# Minibinder design against an NHR domain-containing protein from Eupercaria

Target sequence: HSCGRSCLGPLTFHCQVLGDKVSLSHGCRLATRMESTFKNGLVFSSRPVSLKEKIHLKVVRSAPNWHGALRVGFTSVHPAGRSLPLAPMAIPDLSEKPNHWAAAVHESYCTAGSELKFWVSSGGKMLLRVNYKDLEILQGVDVSKPLWAMIDIYGQTSSIFL

Starting binder sequence: QFKLSLDIKSPYAAAKVLESELSKLVKGGKSAKELREFFEKNVSKKHPDYHYLKNYLEDYIFEKGL

In silico complex, binder last:
């Protein structure tokens, strides 16, 4: 039987507030940036995420002709309040603004088939789990407000699954 | 001879300087390979915006149909 109204199902991407070159499929769980560009791949979670909630990503496809890889982070700005088109890149275009926090993930962690998790601790540290290791990739996230996951499908990273 | 300065304060300003030089090369009939060679000779891998500028170069080459 179903898990009822308390079961939200898997985390999805916001279906409407998308980077200019992003398309979604698989019930807003698969996000793909056009491989003809390295930028305009910004996406957000469809809902706020909890502190310590691990956001699980699988890198589905890479475009190795580009440089750099996905960027991950959080924002307290509600995605629905954003004007389209979105900024071209999370870093520097959003990361320099209040209420946005983003860090680059090294491209060696982002080959096709790779899985990673990121989350924010109650102390405002952003953590990344790759290759069975936890890395602190940023600190100073403001955890006093609701946070949405923010992901930039950047450079070599061209498709990700939630 | 062109060299991209490490003192340029923003990636967008650095890209504008680079674009000016790439435009001259394209008008001079240079190929995508020649543009890439120019880039590697004149933009240090230690430049703080190296990866962004490399992506900018490849985007430029694509947009110009080279």
């Amino acid at each position: 039987h179903s898990c009822g109204r308390s079961c939200l199902g898997p985390l999805t991407f916001h279906c409407q507030v998308l980077g200019d070159k992003v398309s979604l499929s698989h019930g807003c769980r698969l996000a793909t940036r056009m491989e003809s560009t390295f930028k305009n791949g910004l996406v957000f979670s469809s809902r706020p995420v909890s502190l310590k909630e691990k956001i699980h990503l699988k890198v589905v496809r890479s475009a190795p002709n580009w440089h750099g890889a996905l960027r991950v982070g959080f924002t307290s700005v509600h995605p629905a309040g954003r004007s389209l088109p979105l900024a071209p890149m999370a870093i520097p275009d959003l990361s320099e603004k209040p209420n946005h926090w983003a860090a680059a993930v090294h491209e060696s962690y982002c080959t096709a088939g790779s899985e990673l998790k990121f989350w924010v601790s109650s102390g405002g540290k952003m953590l990344l789990r790759v290759n069975y290791k936890d890395l602190e990739i940023l600190q100073g996230v403001d955890v006093s407000k609701p946070l949405w996951a923010m992901i930039d499908i950047y450079g070599q990273t061209s498709s990700i699954f939630l | 001879q062109f060299k991209l300065s490490l003192d340029i304060k923003s990636p967008y300003a650095a890209a504008k300087v680079l674009e000016s030089e790439l435009s001259k090369l394209v008008k001079g009939g240079k190929s995508a390979k020649e543009l890439r060679e120019f880039f590697e000779k004149n933009v240090s891998k230690k430049h703080p915006d190296y990866h962004y500028l490399k992506n900018y170069l490849e985007d430029y080459i694509f947009e110009k149909g080279l």

Every structure, outcome and statement about binding here comes from computational prediction, not measurement.

## Helix 3 and the target's F38 and H67

In round 1, N55W was predicted to be damaging relative to the starting binder, which remained the working design. Binder N55, in helix 3, had rested against target F38, W66 and H67, hydrogen-bonding to the H67 backbone and to Y154. The variant could not be placed reliably on the target. Tryptophan lacks the amide that made those bonds and was probably too bulky.

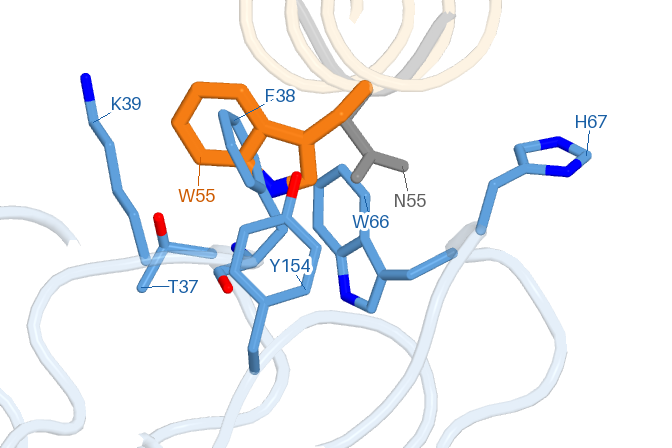
N55W overlaid on the earlier pose near target F38, W66, H67 and Y154, with the old side chain gray, the new one orange and target residues blue. Dashes in these pictures mark polar contacts in a single prediction; the text counts only contacts that most of the models share.

Round 2 combined Y12S+Y52D+N55Q, and the predicted effect was negative. Binder Y12, in helix 1, had touched target M89 and D93 and hydrogen-bonded to D93, while Y52, in helix 3, had lain against target F38 and M89. No dependable binding mode emerged. Losing two aromatic rings or lengthening the amide at 55 could each have contributed.

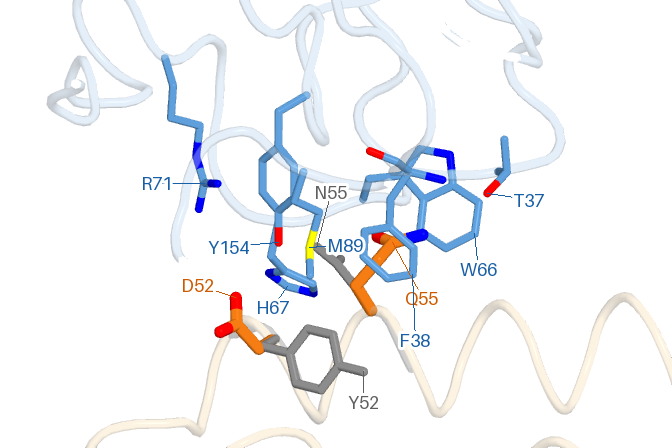
N55Q and Y52D overlaid on the earlier pose, with target F38, W66, H67, M89 and Y154.

H51Y, in round 3, was predicted to be advantageous and entered the working design. Both histidine and tyrosine at this helix 3 position leaned on target H67. The larger ring may have covered it better, although the unchanged partner left the gain unexplained.

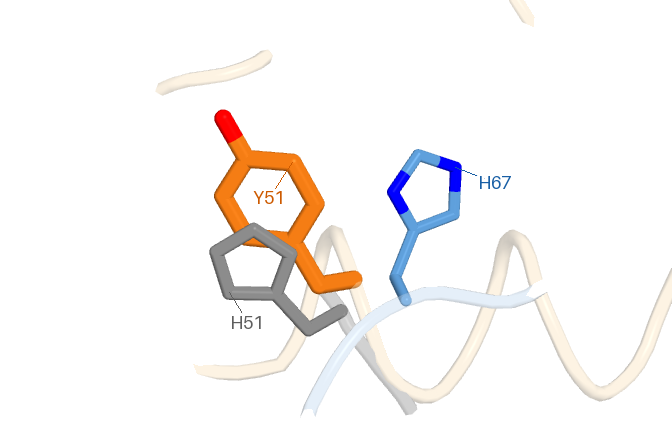
H51Y beside target H67.

## Helix 3 along the target's W66 and M89

Round 4 tested E58L, which was predicted to be tolerated, with no clear change, and was not kept. Leucine touched target W66, as the helix 3 glutamate had. Binder Y51 gained contact with target G68 and a hydrogen bond to E107, and binder D59 reached W66. However, D59 lost its hydrogen bond to target T37, and binder F62 left target S36. These shifts may have cancelled out, and position 58 apparently needed no charge.

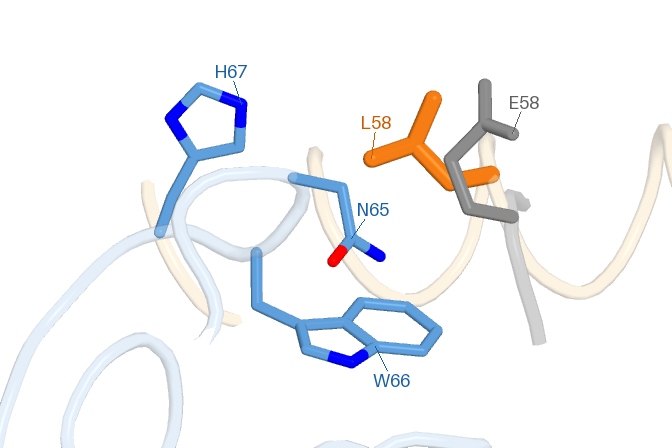
E58L with target N65, W66 and H67.

The predicted effect of Y52S in round 5 was negative, so tyrosine stayed. Its ring had bridged target F38 and M89, and with serine the binder's placement became uncertain. A small polar side chain probably could not cover these two hydrophobic residues.

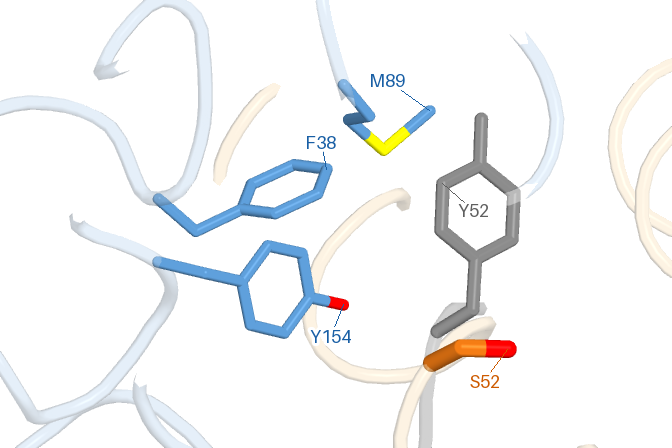
Y52S with target F38, M89 and Y154.

In round 6, N55G was predicted to be severely damaging and was dropped. In the working design, N55 still touched target F38, W66 and H67 and bonded to the H67 backbone. Glycine removed that side chain, and no convincing complex formed. It may also have loosened the helix.

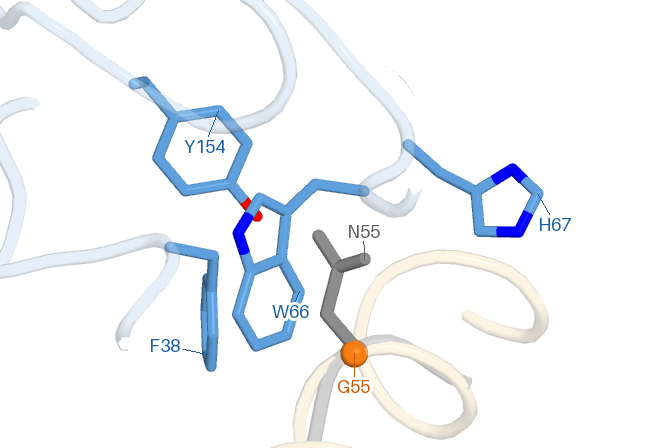
N55G overlaid on the earlier pose, with target F38, W66, H67 and Y154.

Round 7 made the replacement E58D, with a negative predicted effect, and glutamate was retained. E58 had lain against target W66, whereas the variant's position was unresolved. Since leucine had been tolerated and aspartate preserved the charge, the likelier causes were aspartate's smaller nonpolar surface or its weaker preference for helices.

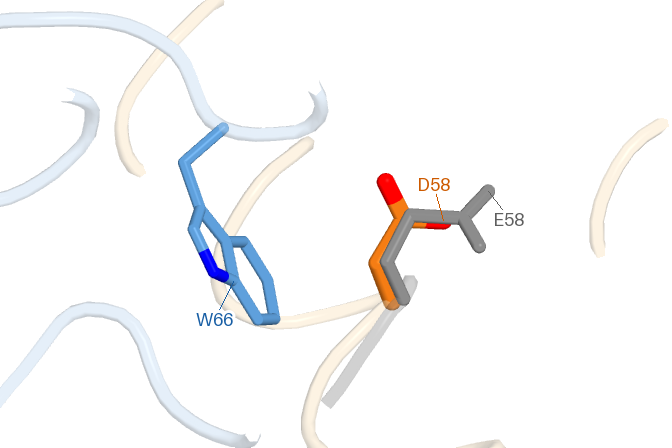
E58D beside target W66.

Y52K+K54R, in round 8, was predicted to be damaging and was set aside. Binder Y52 had contacted target F38 and M89, and K54, also in helix 3, had contacted target H67. The variant had no reliable docking arrangement. A charge beside the hydrophobic pair was a plausible cause, but arginine's share could not be separated.

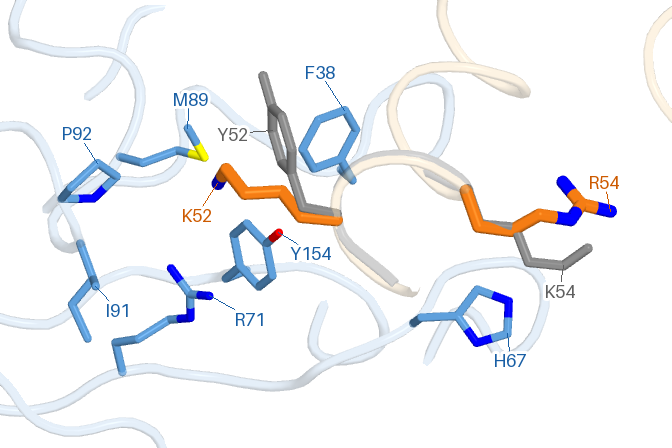
Y52K and K54R overlaid on the earlier pose, with target F38, H67, R71 and M89.

Round 9 tried Y52N, and the predicted effect was strongly negative, leaving the working design unchanged. The tyrosine's packing against target F38 and M89 gave way to an uncertain complex. Like serine, asparagine was presumably too small and polar for this surface.

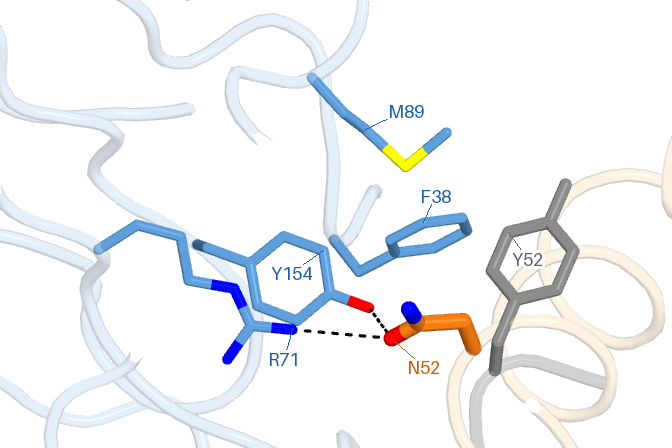
Y52N with target F38, R71, M89 and Y154.

## Binder position 55 and the surrounding contacts

In round 10, N55A+F62Y was predicted to be highly damaging and was not adopted. Binder F62, further along helix 3, had touched target S36, and N55 had bonded to the target's H67 backbone. The variant could not be positioned with confidence. Alanine suits helices but cannot make that bond, which pointed toward position 55, although F62Y was not tested alone.

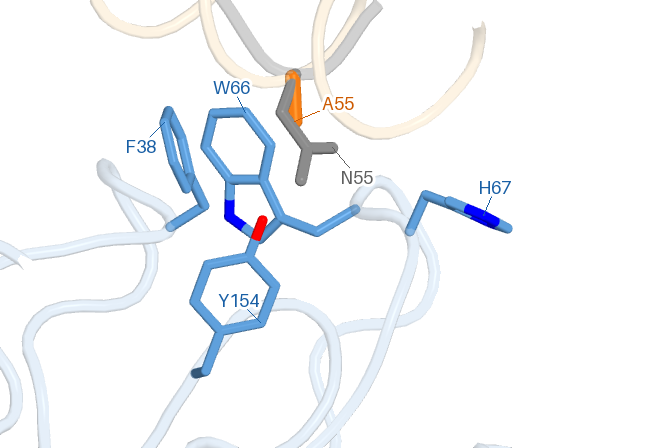
N55A with target F38, W66, H67 and Y154.

N55F followed in round 11, had a strongly negative predicted effect and was discarded. Where asparagine had fitted among target F38, W66 and H67, phenylalanine yielded no trustworthy complex. Despite its aromatic neighbours, this site seemed to need a compact hydrogen-bonding group.

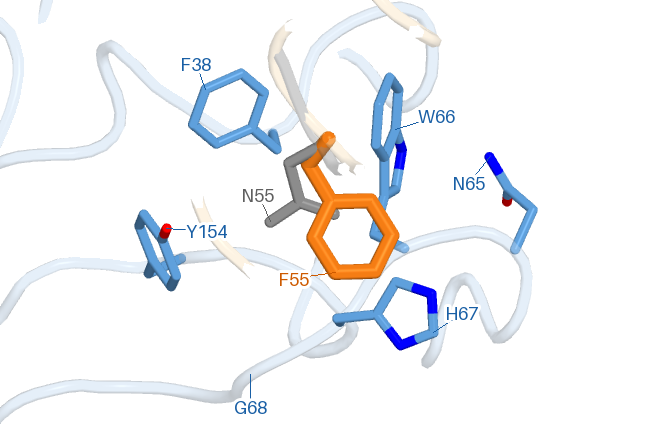
N55F overlaid on the earlier pose, with target F38, W66, H67 and Y154.

Round 12 joined Y12K+N55W+F62Y, was predicted to be severely damaging, and was not carried forward. It altered the binder residues facing target M89 and D93, the H67 backbone, and S36, and left the binding mode undefined. Lysine might in principle have paired with D93, but its effect could not be judged alongside N55W, already unfavorable alone.

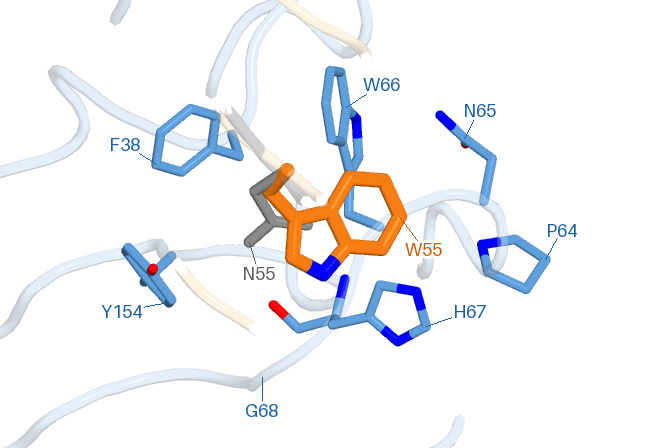
N55W overlaid on the earlier pose, with target F38, N65, W66, H67 and G68.

## The target's S36 to K39 loop

D59E, in round 13, was predicted to be highly advantageous and joined H51Y in the working design. The aspartate, in helix 3, had hydrogen-bonded to target T37, touched F38 and formed a salt bridge with K39. Glutamate kept all three interactions and also reached target W66, which binder E58 ceased to touch. The extra methylene probably let one side chain serve both target loops, and glutamate's greater helix preference may have helped.

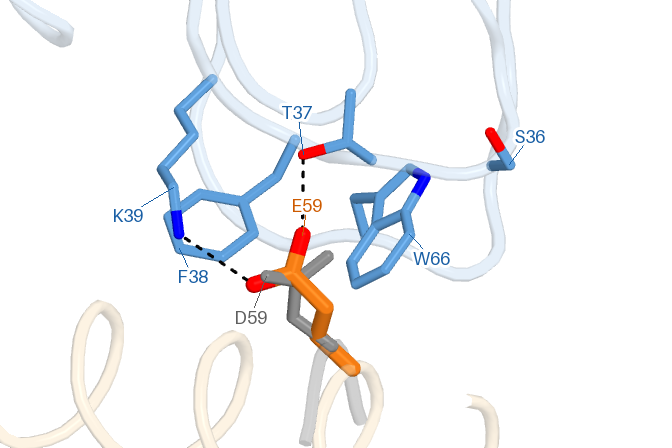
D59E with target S36, T37, F38, K39 and W66.

Round 14 brought together L6K+Y52M+F62I, with a positive predicted effect, and all three were carried forward. Binder position 6, in a loop, made no persistent target contact before or after. M52 kept the tyrosine's contact with target M89 but not with F38, while binder Y56 now lay against target F38 and K39. I62 reached target W66, where F62 had by then lacked any stable partner, and binder N55 regained its hydrogen bond to target Y154.

No single replacement could be credited. Still, the result suggested that position 52 could do without a ring if it remained sizeable and hydrophobic.

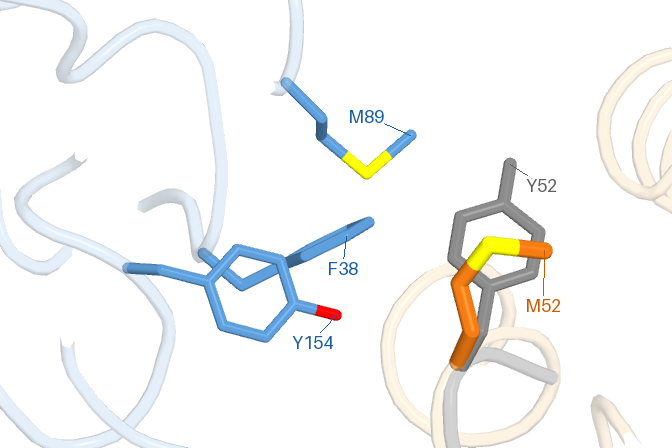
Y52M with target F38, M89 and Y154.

## Helix 1 and helix 3 from the target's D93 to W66

In round 15, Y12N+E19Q was predicted to be advantageous, and both replacements entered the working design. Binder Y12 no longer held any consistent target contact, whereas N12 hydrogen-bonded to target D93. Position 19, also in helix 1, had no lasting contact as either residue. The restored bond was a plausible source of the gain, though removing the charge at 19 may have contributed.

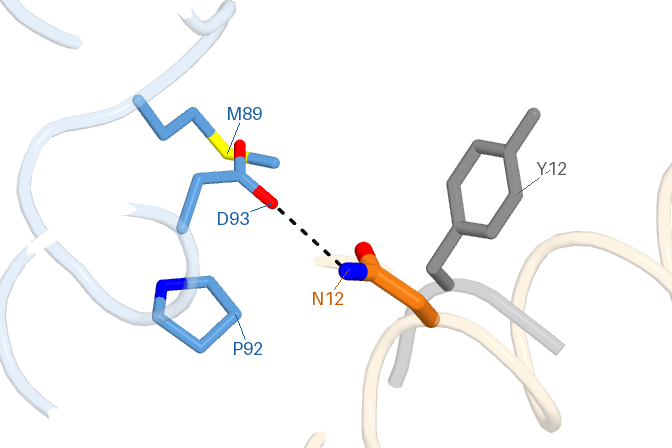
Y12N with target M89, P92 and D93.

Round 16 tested Y51H+N55W+E59I, whose predicted effect was strongly negative, so the working design stood. The variant gave up the tyrosine against target H67, the asparagine bonded to the H67 backbone and Y154, and the glutamate bonded to target T37 and K39. No credible arrangement was found. Earlier rounds had favored each of the replaced residues, so all three changes may have hurt.

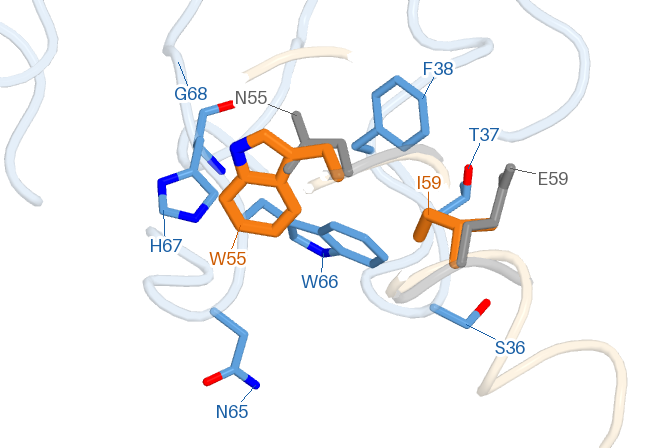
N55W and E59I overlaid on the earlier pose, with target T37, F38, W66 and H67.

## The resulting design and the target's preferences

The best design came from round 15 and carried L6K+Y12N+E19Q+H51Y+Y52M+D59E+F62I. It was predicted to be far better than the starting binder, with a confidently modelled interface.

Final binder sequence: QFKLSKDIKSPNAAAKVLQSELSKLVKGGKSAKELREFFEKNVSKKHPDYYMLKNYLEEYIIEKGL

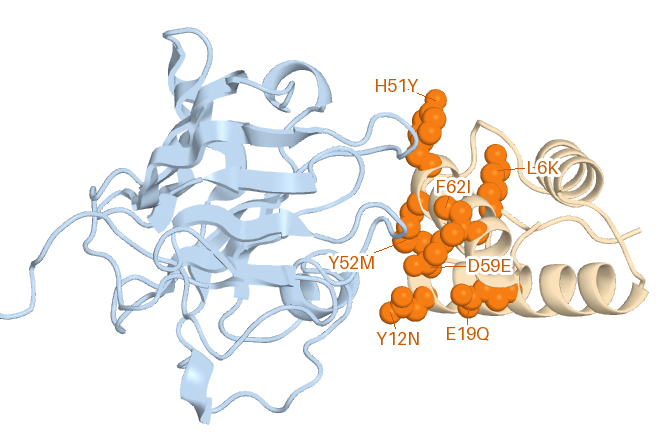
The whole final complex, with the target pale blue, the binder pale orange and side chains that differ from the start as orange spheres.

The predictions favored a binder helix laid across target F38, W66 and H67, anchored by asparagine at binder position 55 with hydrogen bonds to the H67 backbone and Y154. They favored glutamate at 59, bonding to target T37 and K39 while reaching F38 and W66, and tyrosine over histidine at 51, against target H67. Position 52 appeared to need a sizeable hydrophobic side chain, tyrosine or methionine, on target M89.

Supporting contacts came from binder K54 on target H67, Y56 on target F38, K39 and M89, and I62 on target S36 and W66. In helix 1, P11 met target P92 and N12 bonded to target D93. None of these was tested in isolation.

The predictions argued against glycine or aromatic rings at 55, small polar residues at 52, and aspartate at 58, where glutamate and leucine both served. Alanine or glutamine at 55, charges at 52 and isoleucine at 59 appeared only in unfavorable combinations, so the case against them was less certain.